Side-chain replacements in a nanobody against a phosphotransferase system EIIB domain

The target is the phosphotransferase system EIIB component type 2/3 domain-containing protein from Eubacteriales.

Target sequence: MVNRKVRILVACGAAIAQSSMLQMMISSYLDKKKVSYDIQKCTFYELQNKIQAWNPDFVYTVGQPPFQMREGLHHDGMSIFTGVGRDKTLAELYDMIQKLEA

Starting nanobody, numbered sequentially along the chain: QVQLVESGGGLVQPGRSLRLSCAASGYTLSNEFMAWYRQAPGKQRELVASIYDKDEIYYADSVKGRFTISRDNGKNTVYLQMNSLKPEDTAVYYCNVPLYDYWGQGTQVTVSS

A model of the two together, with the target as the first chain:
């Protein structure tokens, strides 16, 4: 686990409610786990520029972004959004955070 | 502490309408995500609709164009207007506040000839 805030970017297409749900649920989970993090949300239109400018550790999306990301950066947030399989996906995020290196 | 009470379910014929209500009690619900889920017999619970603000509304594809979620902050209540009901809409409908993981007890909707 790094000794800095973990940067998490959540994104969806035009319907901002999906990324707002991701932001809320991930924040609530990481607060309970005592993880130090920053989280931002955007639409797919902003996503590529936000990745370049902010350099997130993890990107969670609802829906398919219109471009590829490097292996290990992009994660499917559908289960967090719908609630079906949410706990497993959040636990996987926590495991990746614990293995994160500068 | 949030307490959720659903009402408005019943038995109706296909093509008819129902309006579900979810009255919440608790302090600061006005900016919370509220969601409607449903669970049909033998199926997993599924997200039907959610609302965070006037503009941040989601509908499942199976109900889009037929169902409308709305909120009355003065009454601390969320509604689900269900039009053009179909037999496949038969389920127990639950309201949920995801942040607090609170659930109502559910209201039965049955659409049958």
């Amino acid at each position: 686990m790094v000794n800095r805030k973990v940067r998490i970017l959540v994104a969806c297409g035009a319907a901002i409610a999906q990324s707002s749900m991701l932001q809320m649920m991930i924040s609530s989970y990481l607060d309970k786990k005592k993880v130090s993090y920053d989280i931002q949300k955007c639409t797919f239109y902003e996503l590529q520029n936000k990745i370049q400018a902010w350099n997130p550790d993890f990107v969670y999306t609802v829906g398919q972004p219109p471009f590829q990301m490097r292996e290990g950066l992009h994660h499917d947030g559908m289960s967090i959004f719908t609630g079906v399989g949410r706990d497993k996906t959040l636990a996987e995020l926590y495991d990746m955070i614990q293995k994160l290196e500068a | 502490q949030v307490q959720l009470v659903e009402s408005g379910g019943g038995l109706v014929q296909p093509g008819r309408s129902l309006r579900l209500s979810c009255a919440a009690s608790g302090y600061t619900l006005s900016n919370e995500f509220m969601a409607w889920y449903r669970q049909a017999p033998g199926k997993q619970r599924e997200l039907v609709a959610s609302i965070y603000d006037k503009d941040e509304i989601y509908y499942a594809d199976s109900v889009k164009g037929r169902f409308t979620i709305s909120r009355d902050n003065g009454k601390n209540t969320v509604y689900l207007q269900m039009n053009s009901l179909k037999p496949e809409d038969t389920a127990v409908y639950y309201c949920n506040v995801p942040l607090y993981d609170y659930w109502g007890q559910g209201t039965q909707v049955t659409v049958s000839s």

All structures and binding changes here are computed predictions, and none is confirmed by measurement.

The first trial changes the binder's Ser50 to Thr in CDR2, and computed binding goes up. Serine has no steady contact with the target, while threonine grazes the target's Ala17 and Met21. Its extra methyl group probably fills a little space beside these nonpolar residues. Thr50 is carried into the working design.

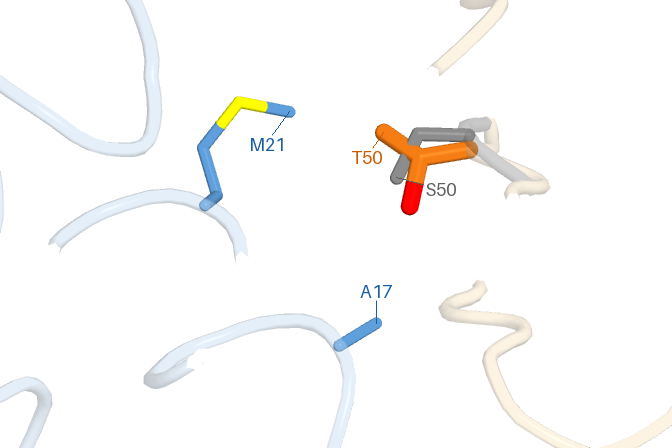
Ser50 to Thr near Ala17 and Met21, with the old side chain gray, the new one orange and target residues blue. Only one of the repeated predictions is pictured each time, with dashes for its possible hydrogen bonds; the text counts only contacts that most of the models share.

Next comes Ser30 to Arg in CDR1, which leaves predicted binding unchanged. Neither side chain makes lasting contact with the target, so the added length and charge have no evident partner. Ser30 stays.

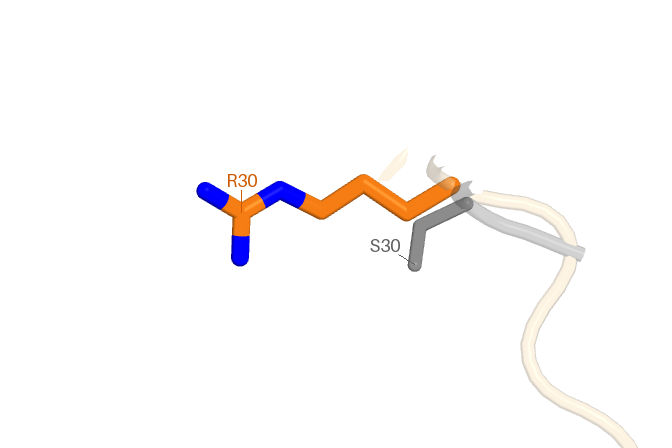
Ser30 to Arg, with no target residue close enough to draw.

With Tyr58 to Trp in CDR2, the predicted effect is positive. Both rings lie against the target's Gln18 and Phe81. The partners are the same, so the gain may come from the larger indole covering them more fully. Trp58 joins the working design.

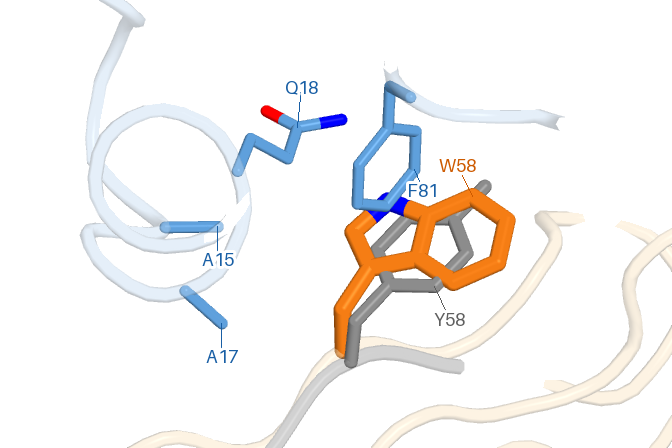
Tyr58 to Trp beside the target's Ala15, Ala17, Gln18 and Phe81.

Changing Pro98 to Phe in CDR3 makes the design rank far worse. Proline rests against the target's Met21, whereas the variant cannot be placed on the target with confidence. A phenyl ring may be too bulky here, or the loop may need proline's backbone restraint. Pro98 is retained.

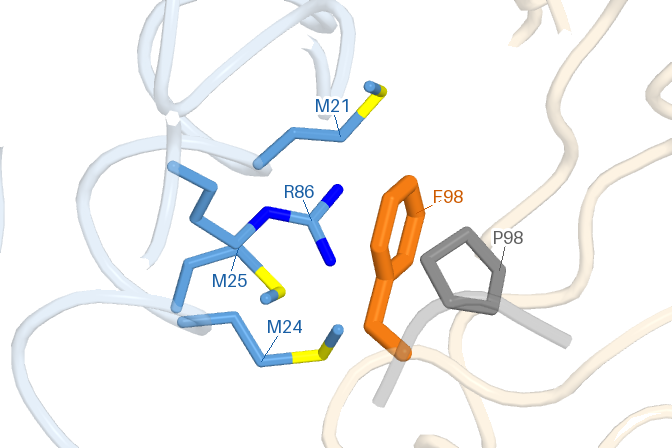
Pro98 to Phe with the target's Met21, Met24, Met25 and Arg86.

The replacement of Phe33 to Trp in CDR1 is predicted to be harmful. Phenylalanine sits against Ser20, Met21 and Met24 on a target helix. Tryptophan keeps the methionines but trades Ser20 for Ala17, which suggests that the larger ring sits differently and fits less well. Phe33 remains.

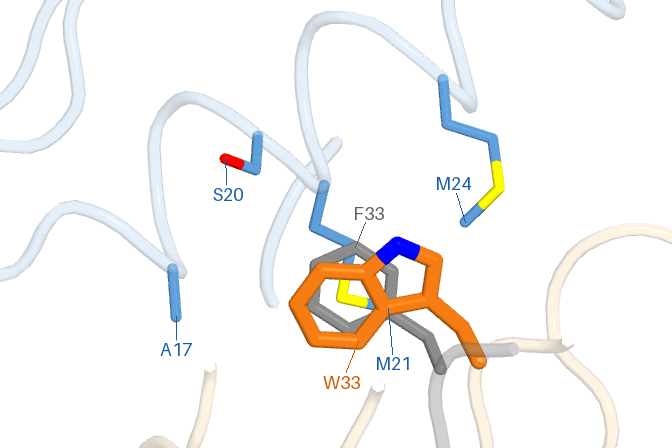
Phe33 to Trp against the target's Ala17, Ser20, Met21 and Met24.

For Leu99 to Trp in CDR3, computed binding goes down sharply. Leucine makes a hydrophobic contact with the target's Met24, and with tryptophan no reliable binding arrangement emerges. The big, rigid ring is probably hard to accommodate against the helix, and the working design keeps Leu99.

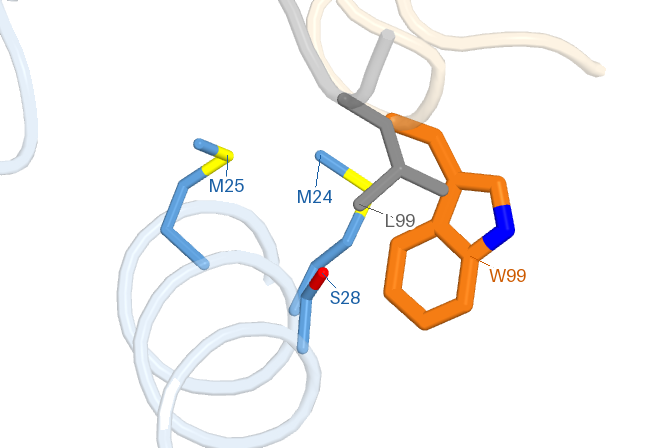
Leu99 to Trp near the target's Met24, Met25 and Ser28.

The next trial pairs Phe33 to Leu with Ile57 to Leu in CDR2, and predicted binding is reduced. Leu33 still meets the target's Met21 and Met24 but loses Ser20. Position 57 only brushes the target's Ala17 either way, and the binder's Tyr52 picks up Met24. Losing the flat ring at 33 is a plausible cause, though this trial cannot separate the replacements. Neither is kept.

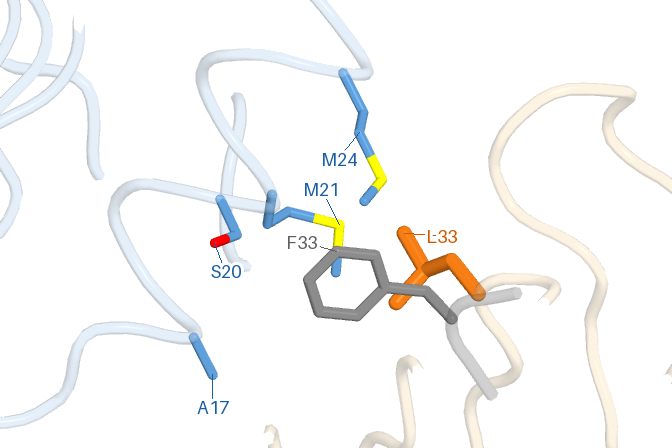
Phe33 to Leu with the target's Ala17, Ser20, Met21 and Met24.

Glu56 to Thr and Ile57 to Tyr, made together in CDR2, rank better. Glutamate lies against the target's Ile16 and Ala17, hydrogen bonds to Ser20 and forms a salt bridge with Lys41. Threonine retains only Ala17, which Tyr57 skims just as isoleucine does. The contacts do not explain the gain, although exposed polar pairs can be worth little because water competes for them. Both replacements enter the working design.

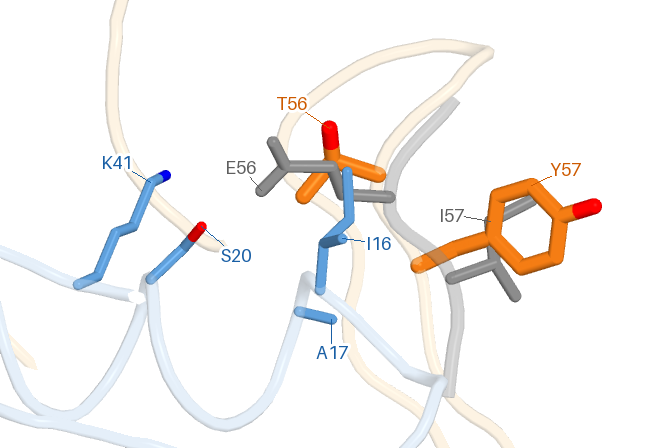
Glu56 to Thr and Ile57 to Tyr near the target's Ile16, Ala17, Ser20 and Lys41.

Combining Tyr57 to Ile with Leu99 to Val has a negative predicted effect. Position 57 keeps its faint touch on the target's Ala17, and Val99 meets Met25 as well as Met24. The binder's Thr50, Tyr52 and Pro98 also gain contact with the target's Met21, Met24 and Met25, respectively. These added contacts do not account for a loss, and the working design stays as it is.

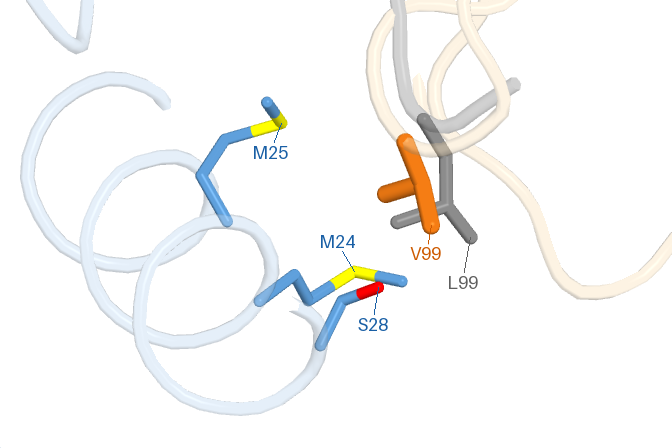
Leu99 to Val beside the target's Met24, Met25 and Ser28.

When Trp58 to Phe accompanies Leu99 to Val, predicted binding is greatly reduced. Phe58 still touches the target's Gln18 and Phe81, Val99 again reaches Met24 and Met25, and the binder's Thr50 settles against Met21. The smaller ring at 58 may cover its partners less well, but this trial alone cannot assign the loss. The pair is dropped.

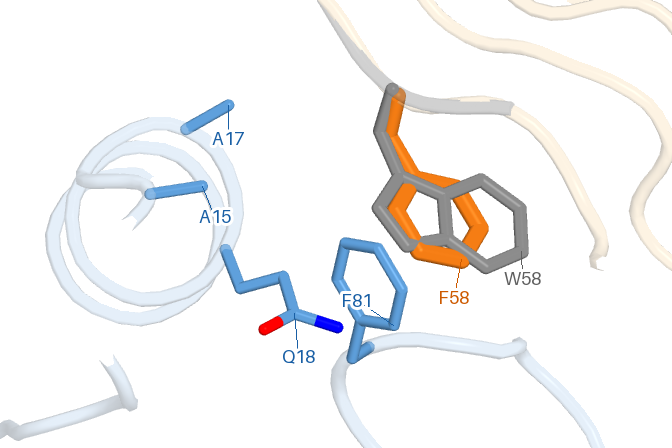
Trp58 to Phe with the target's Ala15, Ala17, Gln18 and Phe81.

On its own, Leu99 to Val is predicted to be harmless, with no clear gain. Valine adds the target's Met25 to the Met24 contact, while the binder's Gln44, Tyr52 and Pro98 pick up Val84, Met24 and Met25, respectively. This result points to Tyr57 to Ile and Trp58 to Phe as the likely causes of the two preceding losses. It also shows that touching more residues need not improve a prediction. Leu99 stays.

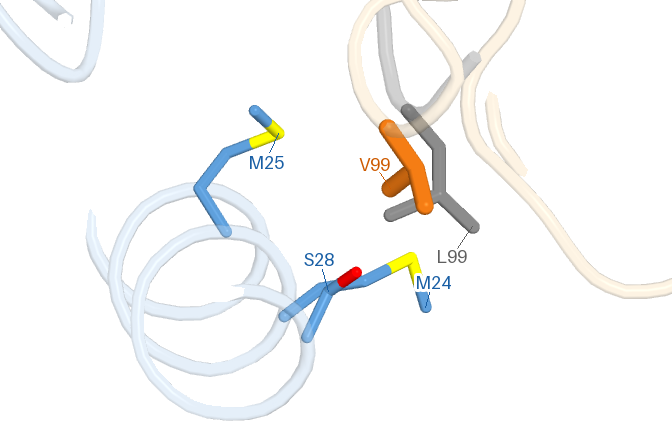
Leu99 to Val next to the target's Met24, Met25 and Ser28.

Tyr100 to Arg in CDR3 ranks about the same as the working design. Neither residue engages the target steadily, which probably explains why exchanging a ring for a charge matters so little. The binder's Thr50 gains contact with the target's Met21, without evident benefit. Tyr100 is retained.

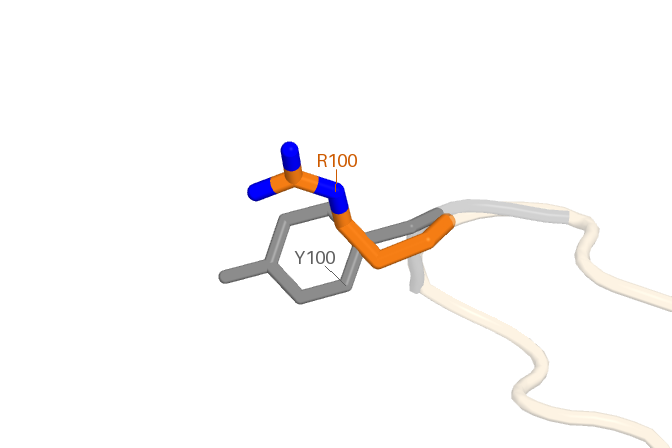
Tyr100 to Arg, with no target residue near enough to show.

With Trp58 to Val, computed binding goes down a long way. Tryptophan covers the target's Gln18 and Phe81, while the valine variant has no dependable placement. A short, branched side chain probably cannot span that surface, in keeping with the loss seen with phenylalanine. Trp58 remains.

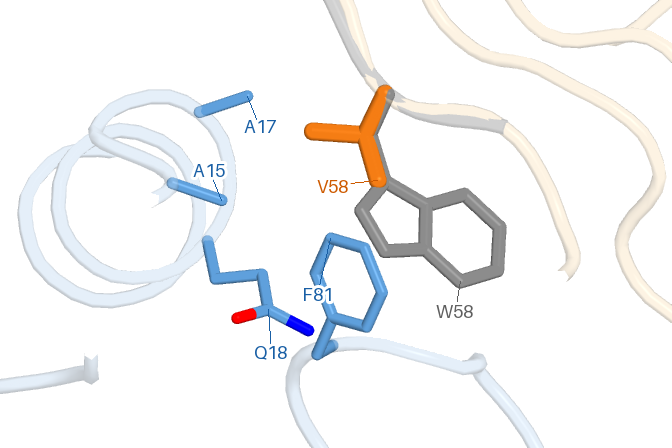
Trp58 to Val, laid onto the earlier design's pose, with the target's Ala15, Ala17, Gln18 and Phe81.

Phe33 to Leu, now tried alone, has a strongly negative predicted effect. In the current working design, phenylalanine lies across the target's Ala17, Ser20, Met21 and Met24, and with leucine the modelled complex becomes uncertain. Since tryptophan also does worse, the site seems to need the size and flat shape of a phenyl ring, beyond simple hydrophobicity. Phe33 stays.

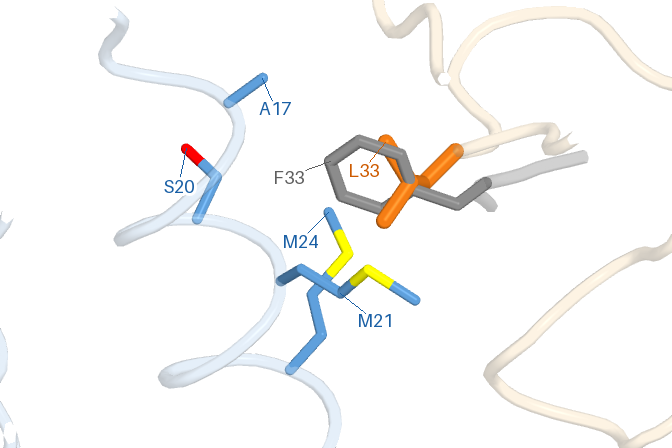
Phe33 to Leu against the target's Ala17, Ser20, Met21 and Met24.

Phe33 to Asn together with Trp58 to Met ranks far worse. One ring leaves the target's helical patch from Ala17 to Met24, the other leaves Gln18 and Phe81, and no trustworthy complex is found. Asparagine is small and polar, and methionine lacks a broad face, so either could be responsible. Both are discarded.

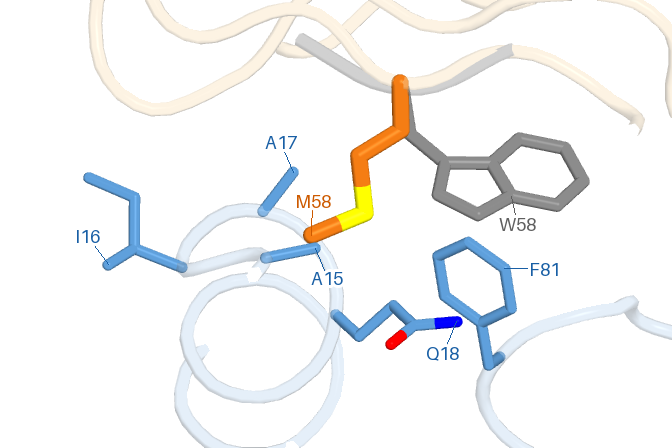
Trp58 to Met, laid onto the earlier design's pose, with the target's Ile16, Ala17, Gln18 and Phe81.

The pairing of Phe33 to Trp with Pro98 to Leu is predicted to be very harmful. Both original residues press on the target's Met21, with Phe33 also covering Ala17, Ser20 and Met24, and the variant gives no convincing placement. Enlarging both may crowd the helix. Trp33 is already unfavorable in an earlier design, so the share due to Leu98 is unknown. Neither is carried forward.

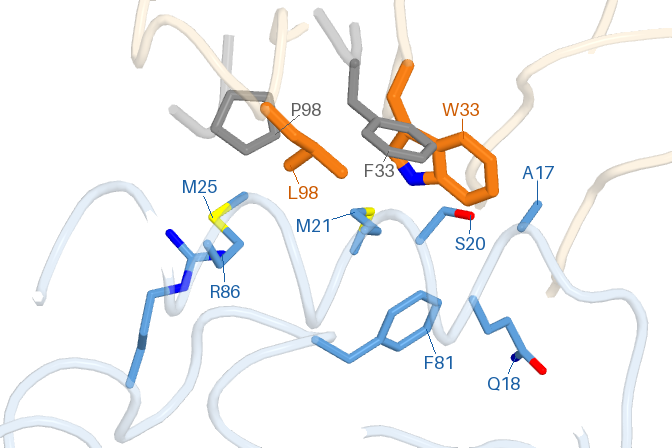
Phe33 to Trp and Pro98 to Leu around the target's Ala17, Ser20, Met21, Met25 and Phe81.

Reverting Thr50 to Ser makes computed binding go down steeply. By this stage threonine rests against the target's Phe81, and serine holds no steady contact. The methyl group again seems useful, though its partner differs from those in the first trial. Thr50 stays.

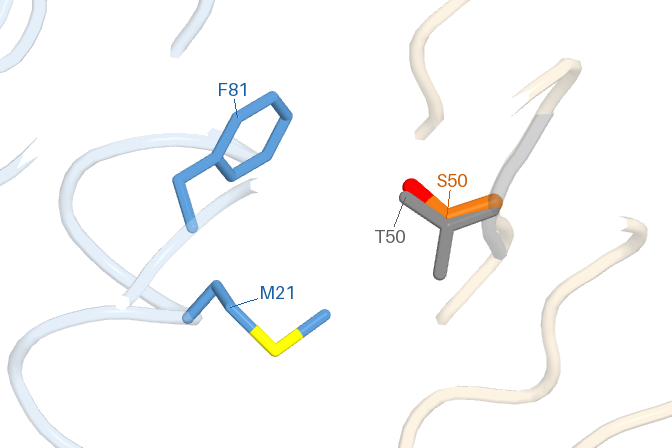
Thr50 to Ser near the target's Met21 and Phe81.

The best design overall carries Ser50 to Thr, Glu56 to Thr, Ile57 to Tyr and Tyr58 to Trp, all in CDR2. It ranks far better than the start, and its predicted interface is moderately confident.

Final sequence: QVQLVESGGGLVQPGRSLRLSCAASGYTLSNEFMAWYRQAPGKQRELVATIYDKDTYWYADSVKGRFTISRDNGKNTVYLQMNSLKPEDTAVYYCNVPLYDYWGQGTQVTVSS

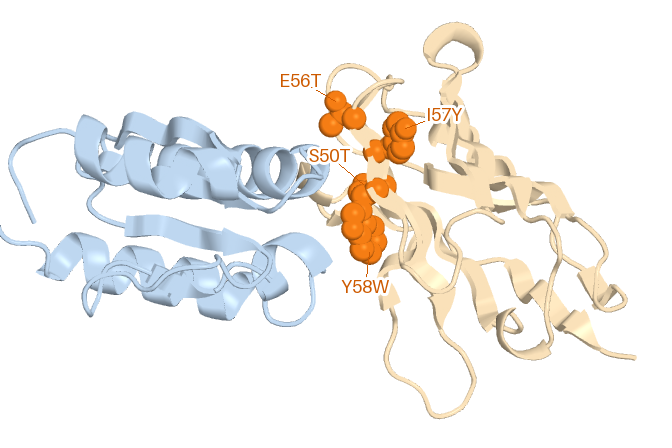
The whole final complex, with the target pale blue, the binder pale orange and the side chains that differ from the start as orange spheres.

For this target, the predictions favor closely fitted, mostly nonpolar contacts on two neighboring surfaces. On the helix bearing the target's Ala17, Ser20, Met21 and Met24, the binder does best with phenylalanine at 33, proline at 98 against Met21, and leucine or valine at 99 against Met24. Around the target's Gln18 and Phe81, the preference is for the broad ring of Trp58, with Thr50 also on Phe81. The framework contributes Leu47 against Phe81 and a hydrogen bond from Tyr37 to the backbone of the target's Thr82, though neither binder position is varied here.

Thr56 and Tyr57 are favored as a pair near the target's Ala17, and Tyr57 appears to matter despite its faint contact. Arginine at binder positions 30 or 100 brings no predicted gain. The predictions argue against large aromatics at 98 or 99, tryptophan or leucine at 33, smaller side chains at 58, and serine at 50.